Mutating a nanobody against a Chloroflexota haloacid dehalogenase

This site on a Chloroflexota haloacid dehalogenase posed a problem of mixed chemistry. Hydrophobic side chains lay among charged ones and exposed backbone groups, so a binder had to cover nonpolar surface without leaving buried polar atoms unpaired.

Target sequence: MAIHAVIFDLGGTLIDWPDWDEDVLRRWGLSYDYLRAKAPDRDWPAKECYVDAMRGAELAHWQRVNTIQASATPEEVLQEGFQTLGCTVSDAELRIALDGYGQAVNGWAMVFPDAVPTLLSLRKQGYRIGLLSNTWWAAAWHNSDLATHGLDSLLDVVLYTSELPHSKPHPEVFRIVSKLLEVDPSECIMVGDRLVDDVSGALGAGMRGIWKKTPYPWPEPAHIQPTAIITHLAELLPLLETLNMQ

Starting nanobody: QVQLVESGGGLVQAGGSLRLSCAASRRTFSRLLMAWFRQAPGKEREFVAKISSDGSSTTYGDSVKGRFTISRDNAEYLVYLQMDSLKPEDTAVYYCAATYGWIRGNRERQYDYWGQGTQVTVSS

This is the structural model for those sequences.
């Protein structure tokens, strides 16, 4: 079946967050400073305790994604962090904490140099383009990054798992994106940096899957056979032309 | 399952205004792209307007642009359609619709959830 739609992962594929492992703790610290400034009448836990609890909630979320393909909203993640701290927060306080994190991560993302040119060339060749991202972040936070880097106008469908009941590799999220693109799964190819989430998820949904390798050590189970392997998005259009000649 | 219920329809003179509301039954409302469609007698359903889940992006059909305004209140699970400068051609059943994610297109097949509709009649 000829490929008519290309679906991209976001992080590690179209954009990246420089120094994630080092910088995420600093940004949680910035979100705490915002919380203290905007809700000063409350005796908040120490900054270090807050950062540890919120990072812990974030990591627990990713464990549930990895084990049962769960999803979560940003409200659910922060509420879990507050539960660890023994804090009961009002809706207004939770909103302040969410705003603080959203501001702290704004402007962090950097676009891969070949992302915009690749998407432009795919559109010129008539491909439908989707985005399917595992994330607990609010859609607004990612949409700000897409707009800042000129990606938003190049996408036909945008799907964040924070807005869904499941995460990749669950087949339902792939079914939803192909439906919204108005193509059969057999006409879709997924491009992502995670062999399990992106490639095996796409293959399990009847799509093809391209593994965009990154230096980050994601799991690489041997039984997952991607359709192809690339290291740069610029390799994608020639590869699609080759696959469509077969 | 999201349930959507429209209200605010009725009879109005040409040049008048109406405000339609769509109430959702579930907390998932804040995750959904919301839209209005309309269907005049003997016609296909026509896209009217859509609004992104956070309210930051709106799109309008050509025949209503500049006259209609879509908005949402995520705290109350409501989406609105303010219709100004109404014309007899705006006479239709108006439907609230919803789907996950964001889409560029405005086709009814892309929406998973639909209300039952509310009648708007614009008399000359």
């Amino acid at each position: 079946m000829a490929i008519h739609a290309v679906i991209f992962d976001l992080g590690g594929t179209l954009i990246d967050w420089p120094d994630w492992d080092e910088d995420v703790l600093r940004r949680w610290g910035l979100s705490y400073d915002y919380l203290r400034a905007k809700a000063p009448d409350r005796d908040w836990p120490a900054k270090e305790c807050y950062v540890d609890a919120m990072r812990g909630a974030e990591l627990a979320h990713w464990q549930r994604v990895n084990t049962i393909q769960a999803s979560a909203t940003p409200e659910e993640v922060l509420q879990e962090g507050f539960q660890t701290l023994g804090c009961t927060v009002s809706d207004a306080e939770l909103r302040i904490a969410l705003d603080g994190y959203g501001q702290a991560v704004n402007g962090w993302a950097m676009v891969f140099p070949d992302a915009v040119p690749t998407l432009l060339s795919l559109r010129k060749q008539g491909y439908r383009i989707g985005l399917l991202s595992n994330t607990w972040w609010a859609a607004a936070w990612h949409n700000s990054d897409l707009a800042t880097h000129g990606l938003d106008s190049l996408l036909d469908v945008v799907l964040y798992t924070s807005e869904l009941p499941h995460s990749k590799p669950h087949p339902e999220v792939f079914r939803i994106v192909s439906k919204l693109l108005e193509v059969d799964p057999s006409e879709c190819i997924m491009v992502g940096d995670r062999l399990v989430d992106d490639v095996s998820g796409a293959l399990g949904a009847g799509m093809r899957g391209i593994w965009k390798k990154t230096p980050y050590p994601w799991p690489e189970p041997a039984h997952i056979q991607p359709t192809a392997i690339i290291t740069h998005l610029a390799e994608l259009l020639p590869l699609l032309e080759t696959l469509n000649m077969q | 399952q999201v349930q959507l219920v429209e209200s605010g329809g009725g009879l109005v003179q040409a040049g008048g205004s109406l405000r339609l509301s769509c109430a959702a039954s579930r907390r998932t409302f804040s995750r959904l792209l919301m839209a209005w469609f309309r269907q005049a007698p003997g016609k296909e359903r026509e896209f009217v307007a859509k609004i992104s889940s956070d309210g930051s992006s709106t799109t309008y059909g050509d025949s209503v642009k500049g006259r209609f305004t879509i908005s949402r209140d995520n705290a109350e699970y409501l989406v609105y359609l303010q219709m100004d400068s109404l014309k007899p051609e705006d006479t239709a059943v108006y439907y609230c619709a919803a789907t996950y994610g964001w889409i560029r297109g405005n086709r009814e097949r892309q929406y998973d959830y639909w209300g039952q509709g509310t009648q708007v009649t614009v008399s000359s």

Binding was never measured, and every structure and outcome here was computed. Residues are numbered sequentially along each chain, not by an antibody scheme.

At the start, CDR3 supplied most of the interface. Binder W102 and R104 paired their backbones with target V158 and D156, while binder R104, R107 and D112 formed salt bridges with target D156, E182 and K179, respectively. A script made each variant from the incumbent, the best design up to that point.

Variant 1. R107S, in CDR3, raised predicted affinity. The arginine had lain against target E182 in a salt bridge, whereas serine hydrogen-bonded to the same glutamate. Binder D112 also settled against target K179, and binder Y100 lost contact with target E163. A short hydroxyl side chain may have served the carboxylate without the cost of ordering a long arginine. This variant became the incumbent.

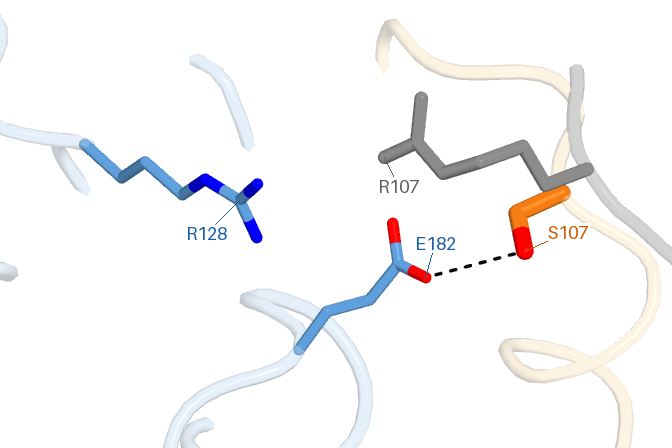
R107S beside target R128 and E182, with the old side chain gray, the new one orange and target residues blue. These views use one predicted model apiece and draw its polar contacts as dashes; the text goes by what most predictions agree on, which may be fewer bonds.

Variant 2. G101I and I103L, both in CDR3, were predicted to destabilize the complex severely and were dropped. Binder G101 had only brushed target V158 and L159, while I103 had rested on target L180. The variant could not be placed reliably, leaving its contacts unknown. Replacing glycine may have crowded the target strand or restricted the loop backbone.

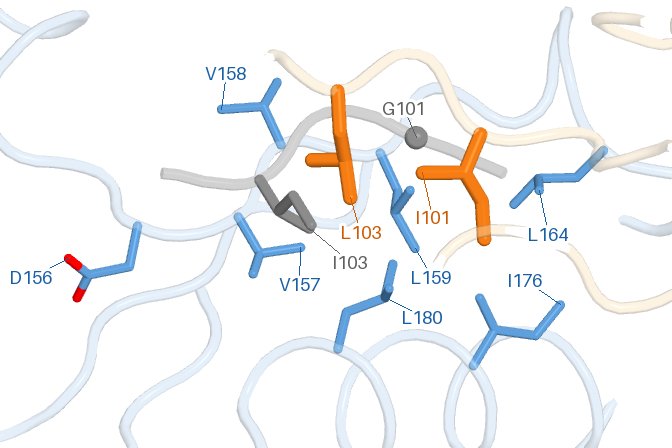
G101I and I103L near target V158, L159, I176 and L180.

Variant 3. With D54A in CDR2 and R109F in CDR3, predicted affinity was far lower, and the incumbent stayed. Binder D54 had grazed target A140, and R109 had formed a salt bridge with target E182. No dependable arrangement emerged. Phenylalanine could not have kept that charge pair, but its effect was inseparable from the loss of the aspartate.

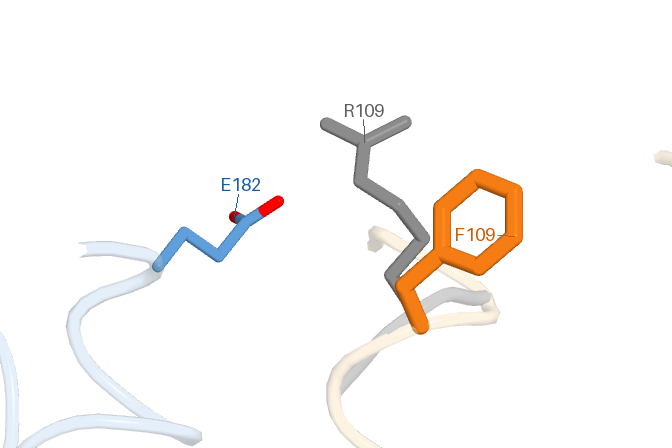
R109F beside target E182.

Variant 4. Pairing D54L with G101A lowered predicted affinity sharply, so neither was kept. Both original residues had made only marginal contact, D54 with target A140 and G101 with target V158 and L159. The new binding mode was uncertain. Even lightly contacting positions may have had little tolerance for added nonpolar bulk.

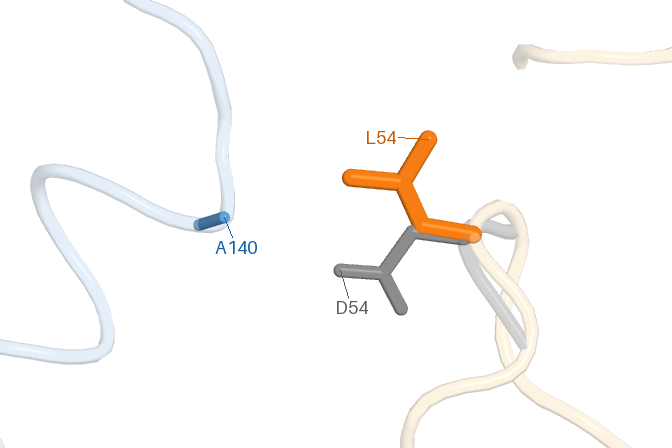
D54L near target A140, with the variant laid onto the earlier design's pose.

Variant 5. S53N in CDR2 and R109G in CDR3 were predicted to destabilize the complex and were discarded. Asparagine preserved the serine's hydrogen bond to target E163, but glycine gave up the salt bridge to target E182 and merely skimmed target K179. Binder R31 gained a hydrogen bond to the backbone of target L164, and binder Y100 regained target E163, apparently without compensating.

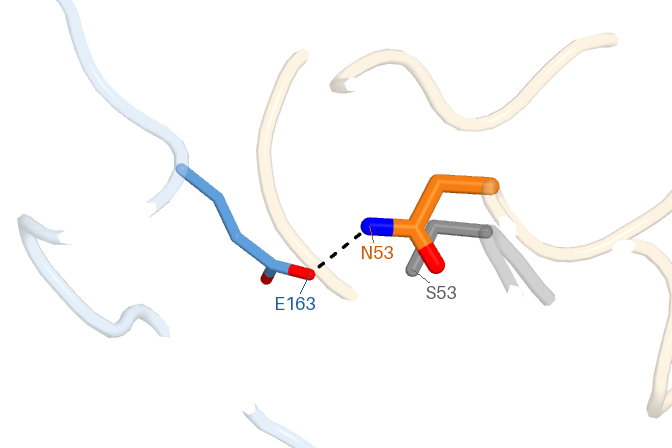
S53N beside target E163.

Variant 6. Predicted affinity was much lower for D54N with the CDR3 mutation T99R, and the incumbent held. Binder D54 and T99 had been just within reach of target A140 and L180, respectively. The variant's placement was unreliable. A long, charged arginine may have suited the leucine's surroundings poorly, although removing the charge at position 54 could also have mattered.

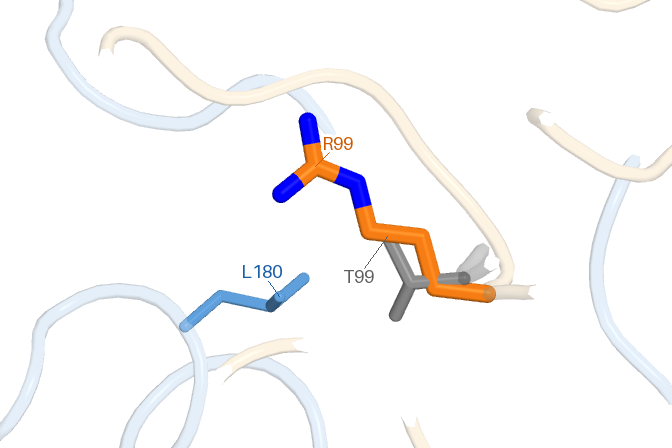
T99R beside target L180.

Variant 7. R31Y in CDR1, together with S107G, gave lower predicted affinity and was set aside. Tyrosine kept the arginine's contact with target E163 and added target T73. Glycine, lacking a hydroxyl, lost the hydrogen bond to target E182 and made no lasting contact. That loss may have outweighed the wider aromatic contact.

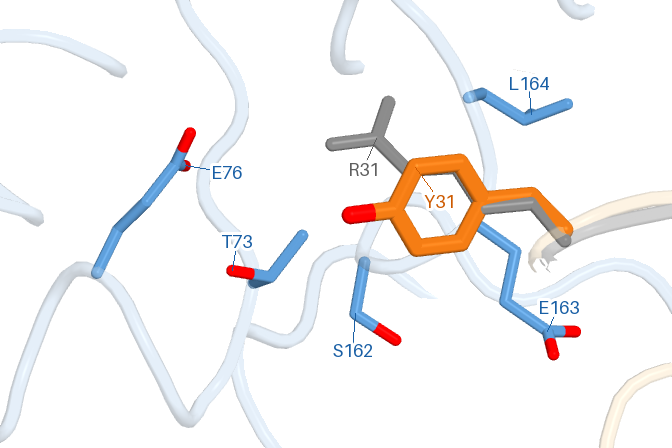
R31Y among target T73, E76, S162, E163 and L164.

Variant 8. G101S, S107Q and R109S, all in CDR3, were predicted to destabilize the complex greatly, and none was retained. They replaced the glycine beside target V158 and L159 along with two polar partners of target E182. No trustworthy structure resulted. Every variant replacing G101 had fared badly, suggesting a need for glycine, though none had changed it alone.

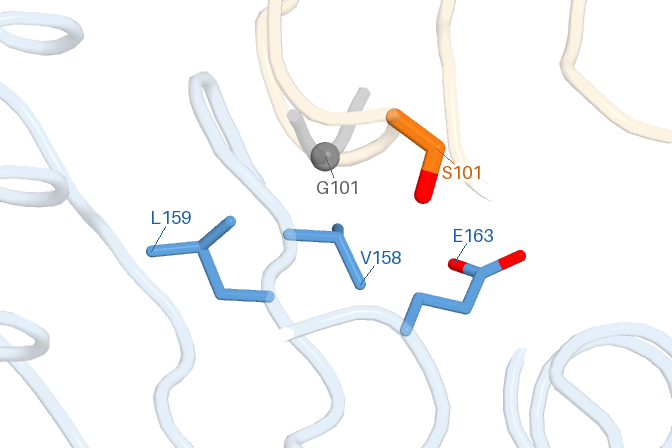
G101S near target V158, L159 and E163, with the variant superimposed on the earlier design's pose.

Variant 9. Combining T58I in CDR2 with Q110L in CDR3 left predicted affinity far below that of the incumbent, which remained. Leucine still lay against target L180 and E182 but lacked the glutamine's hydrogen bond to the L180 backbone. Binder S107 also lost its bond to target E182, while binder R31 gained one to the backbone of target L164. The lost bonds may have mattered in this background. Position 58 made no persistent contact in either form, but an indirect effect was possible.

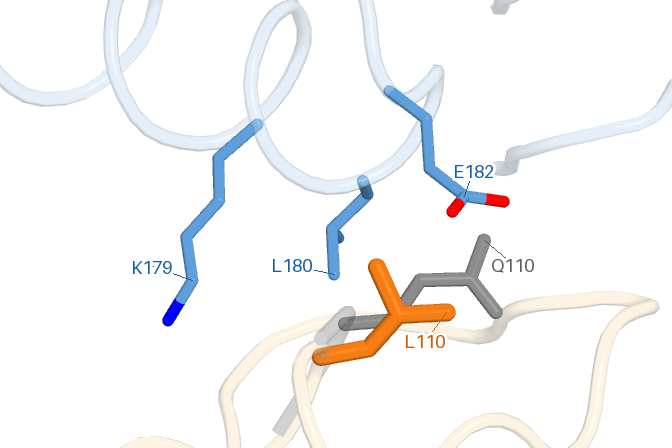
Q110L beside target K179, L180 and E182.

Variant 10. D54W, S107K and Q110N brought a large fall in predicted affinity and were abandoned. They introduced a bulky ring near target A140 and altered the side chains that had hydrogen-bonded to target E182 and the backbone of target L180. The resulting complex was too uncertain to show which change mattered.

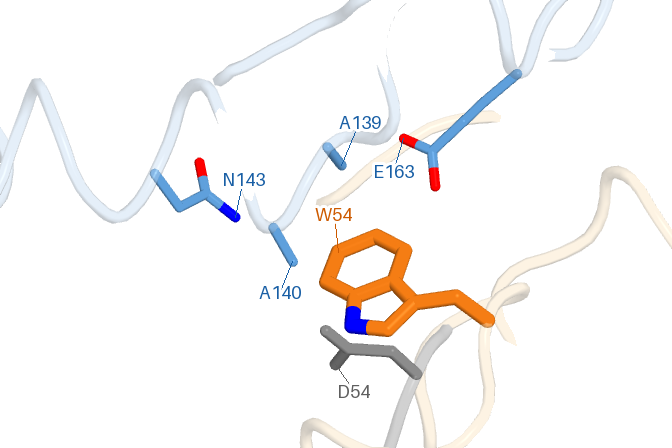
D54W among target A139, A140, N143 and E163.

Variant 11. S30G, in CDR1, left predicted affinity essentially unchanged. Neither serine nor glycine engaged the target consistently, so the hydroxyl appeared dispensable. The incumbent kept S30.

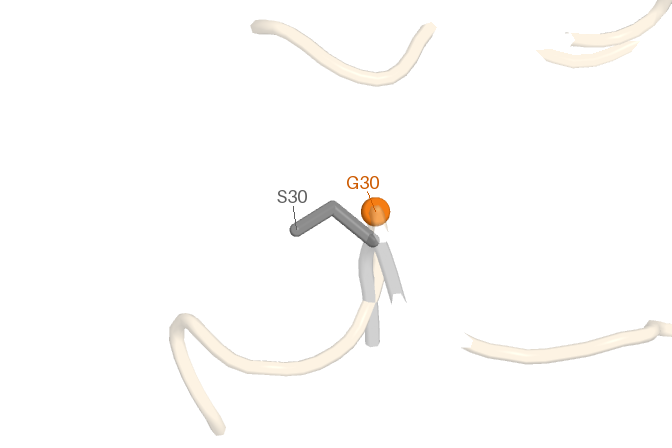
S30G, with no target residue close enough to be drawn.

Variant 12. F29A in CDR1, S57W in CDR2 and I103T in CDR3 were predicted to stabilize the complex, and all were carried forward. Where serine had made no lasting contact, tryptophan reached target N143 and V158. Threonine kept the isoleucine's contact with target L180, and position 29 stayed out of the interface. Binder D54 and Y100 settled against target A140 and I176, respectively, while binder D112 lost its close fit against target K179. Extra surface buried by the indole was a plausible cause, though not an isolated one.

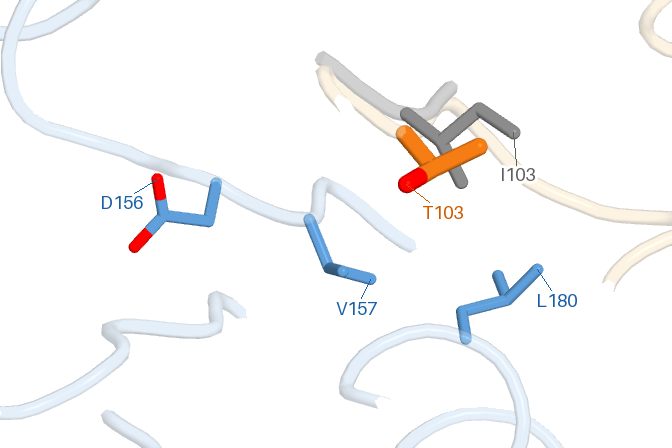
I103T near target D156, V157 and L180.

Variant 13. With R109E and Q110L, predicted affinity was higher, making this the new incumbent. Binder R109 by now only grazed target K179, as did its replacement. Leucine stayed against target E182, and its backbone hydrogen-bonded to target K179. The glutamine's bond to the backbone of target L180 disappeared, but binder T103 formed one there instead. Isoleucine had offered no hydroxyl for that role in variant 9, which might explain the different outcome with Q110L, although the accompanying mutations also differed.

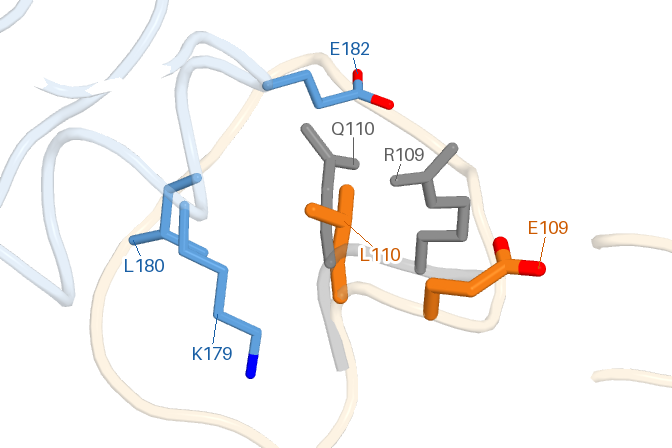
Q110L and R109E beside target K179, L180 and E182.

Variant 14. W102H alone, in CDR3, was predicted to destabilize the complex, so tryptophan stayed. Histidine preserved the backbone hydrogen bond with target V158 but no longer nestled against that valine, and binder W57 lost contact with target D152. The smaller, more polar ring probably covered this hydrophobic patch less well.

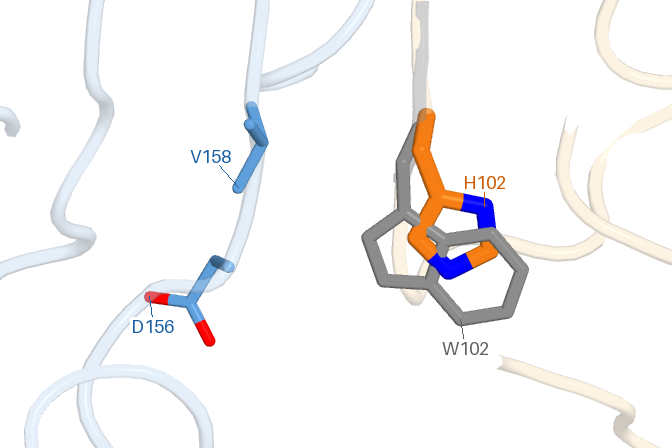
W102H beside target D156 and V158.

Variant 15. W57S, W102F and E109R together lowered predicted affinity and were not adopted. Binder W57 had spread across target N143, L146, D152 and V158, and serine held none of them. Phenylalanine kept both the backbone bond and the side-chain contact with target V158, while position 109 still only skimmed target K179. Binder R104 lost its salt bridge to target D156 but also escaped the like charge of target R123. Losing the indole at 57 seemed the likeliest cost, without being separable from the rest.

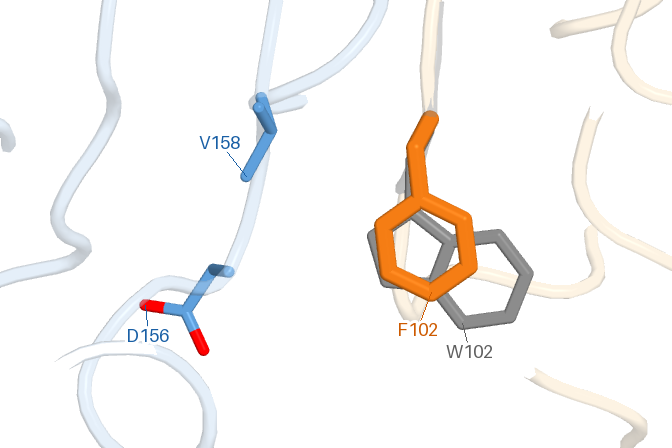
W102F beside target D156 and V158.

Variant 16. For T99V, Y100F and T103E in CDR3, the prediction was strong destabilization, and the incumbent stood. Binder T99 had brushed target K179 and L180, Y100 had lain against target L164, P165 and I176, and T103 had hydrogen-bonded to the backbone of target L180. No reliable binding mode was found. Each mutation removed a hydroxyl, and glutamate may also have been repelled by nearby target D156.

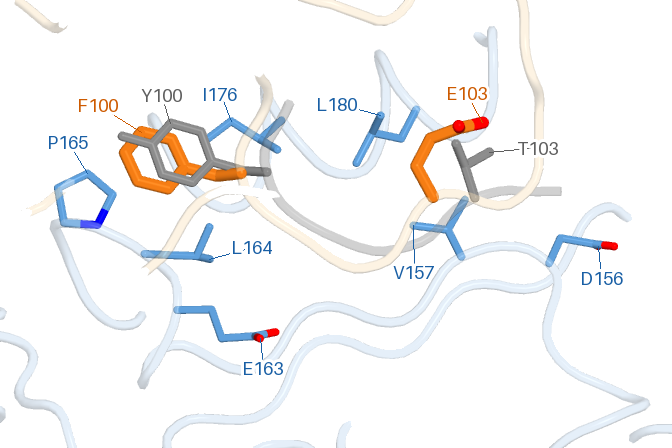
Y100F and T103E among target D156, L164, P165, I176 and L180.

Variant 17. R104K made no appreciable difference to predicted affinity. Lysine retained the salt bridge and backbone pairing with target D156, the hydrogen bond to the backbone of target S153, and the proximity to target R123. Only the bond to the backbone of target L155 was lost, suggesting that either long cation sufficed. The incumbent kept arginine.

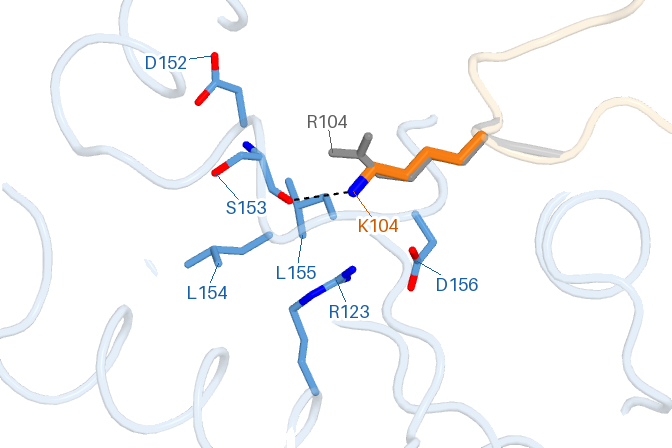
R104K among target R123, S153, L155 and D156.

The best design was variant 13, carrying F29A, S57W, I103T, R107S, R109E and Q110L. Its predicted affinity was far higher than that of the starting nanobody, and its interface was modelled with confidence.

Final sequence: QVQLVESGGGLVQAGGSLRLSCAASRRTASRLLMAWFRQAPGKEREFVAKISSDGSWTTYGDSVKGRFTISRDNAEYLVYLQMDSLKPEDTAVYYCAATYGWTRGNSEELYDYWGQGTQVTVSS

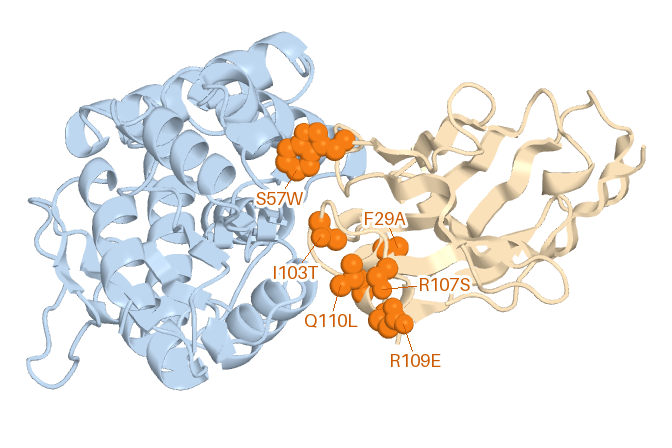
The whole final complex, with the target pale blue, the binder pale orange and side chains that differ from the start as orange spheres.

Overall, the predictions favored a CDR3 whose backbone paired with target D156 and V158, with tryptophan at binder position 102 and arginine or lysine at 104. Binder Y100 covered target L164, P165 and I176, and a large aromatic at 57 extended the interface to target N143, L146 and D152. Polar links surrounded these contacts, from binder S53 to target E163, D54 to target N143, and D112 to target K179. Serine was preferred to arginine at binder position 107, and leucine at 110 was accommodated when T103 could bond to the backbone of target L180.

The predictions disfavored histidine at binder position 102. More tentatively, because these mutations always came with others, they argued against replacing binder G101 or D54, shrinking W57, or placing a charge at 99 or 103 beside the target's L180.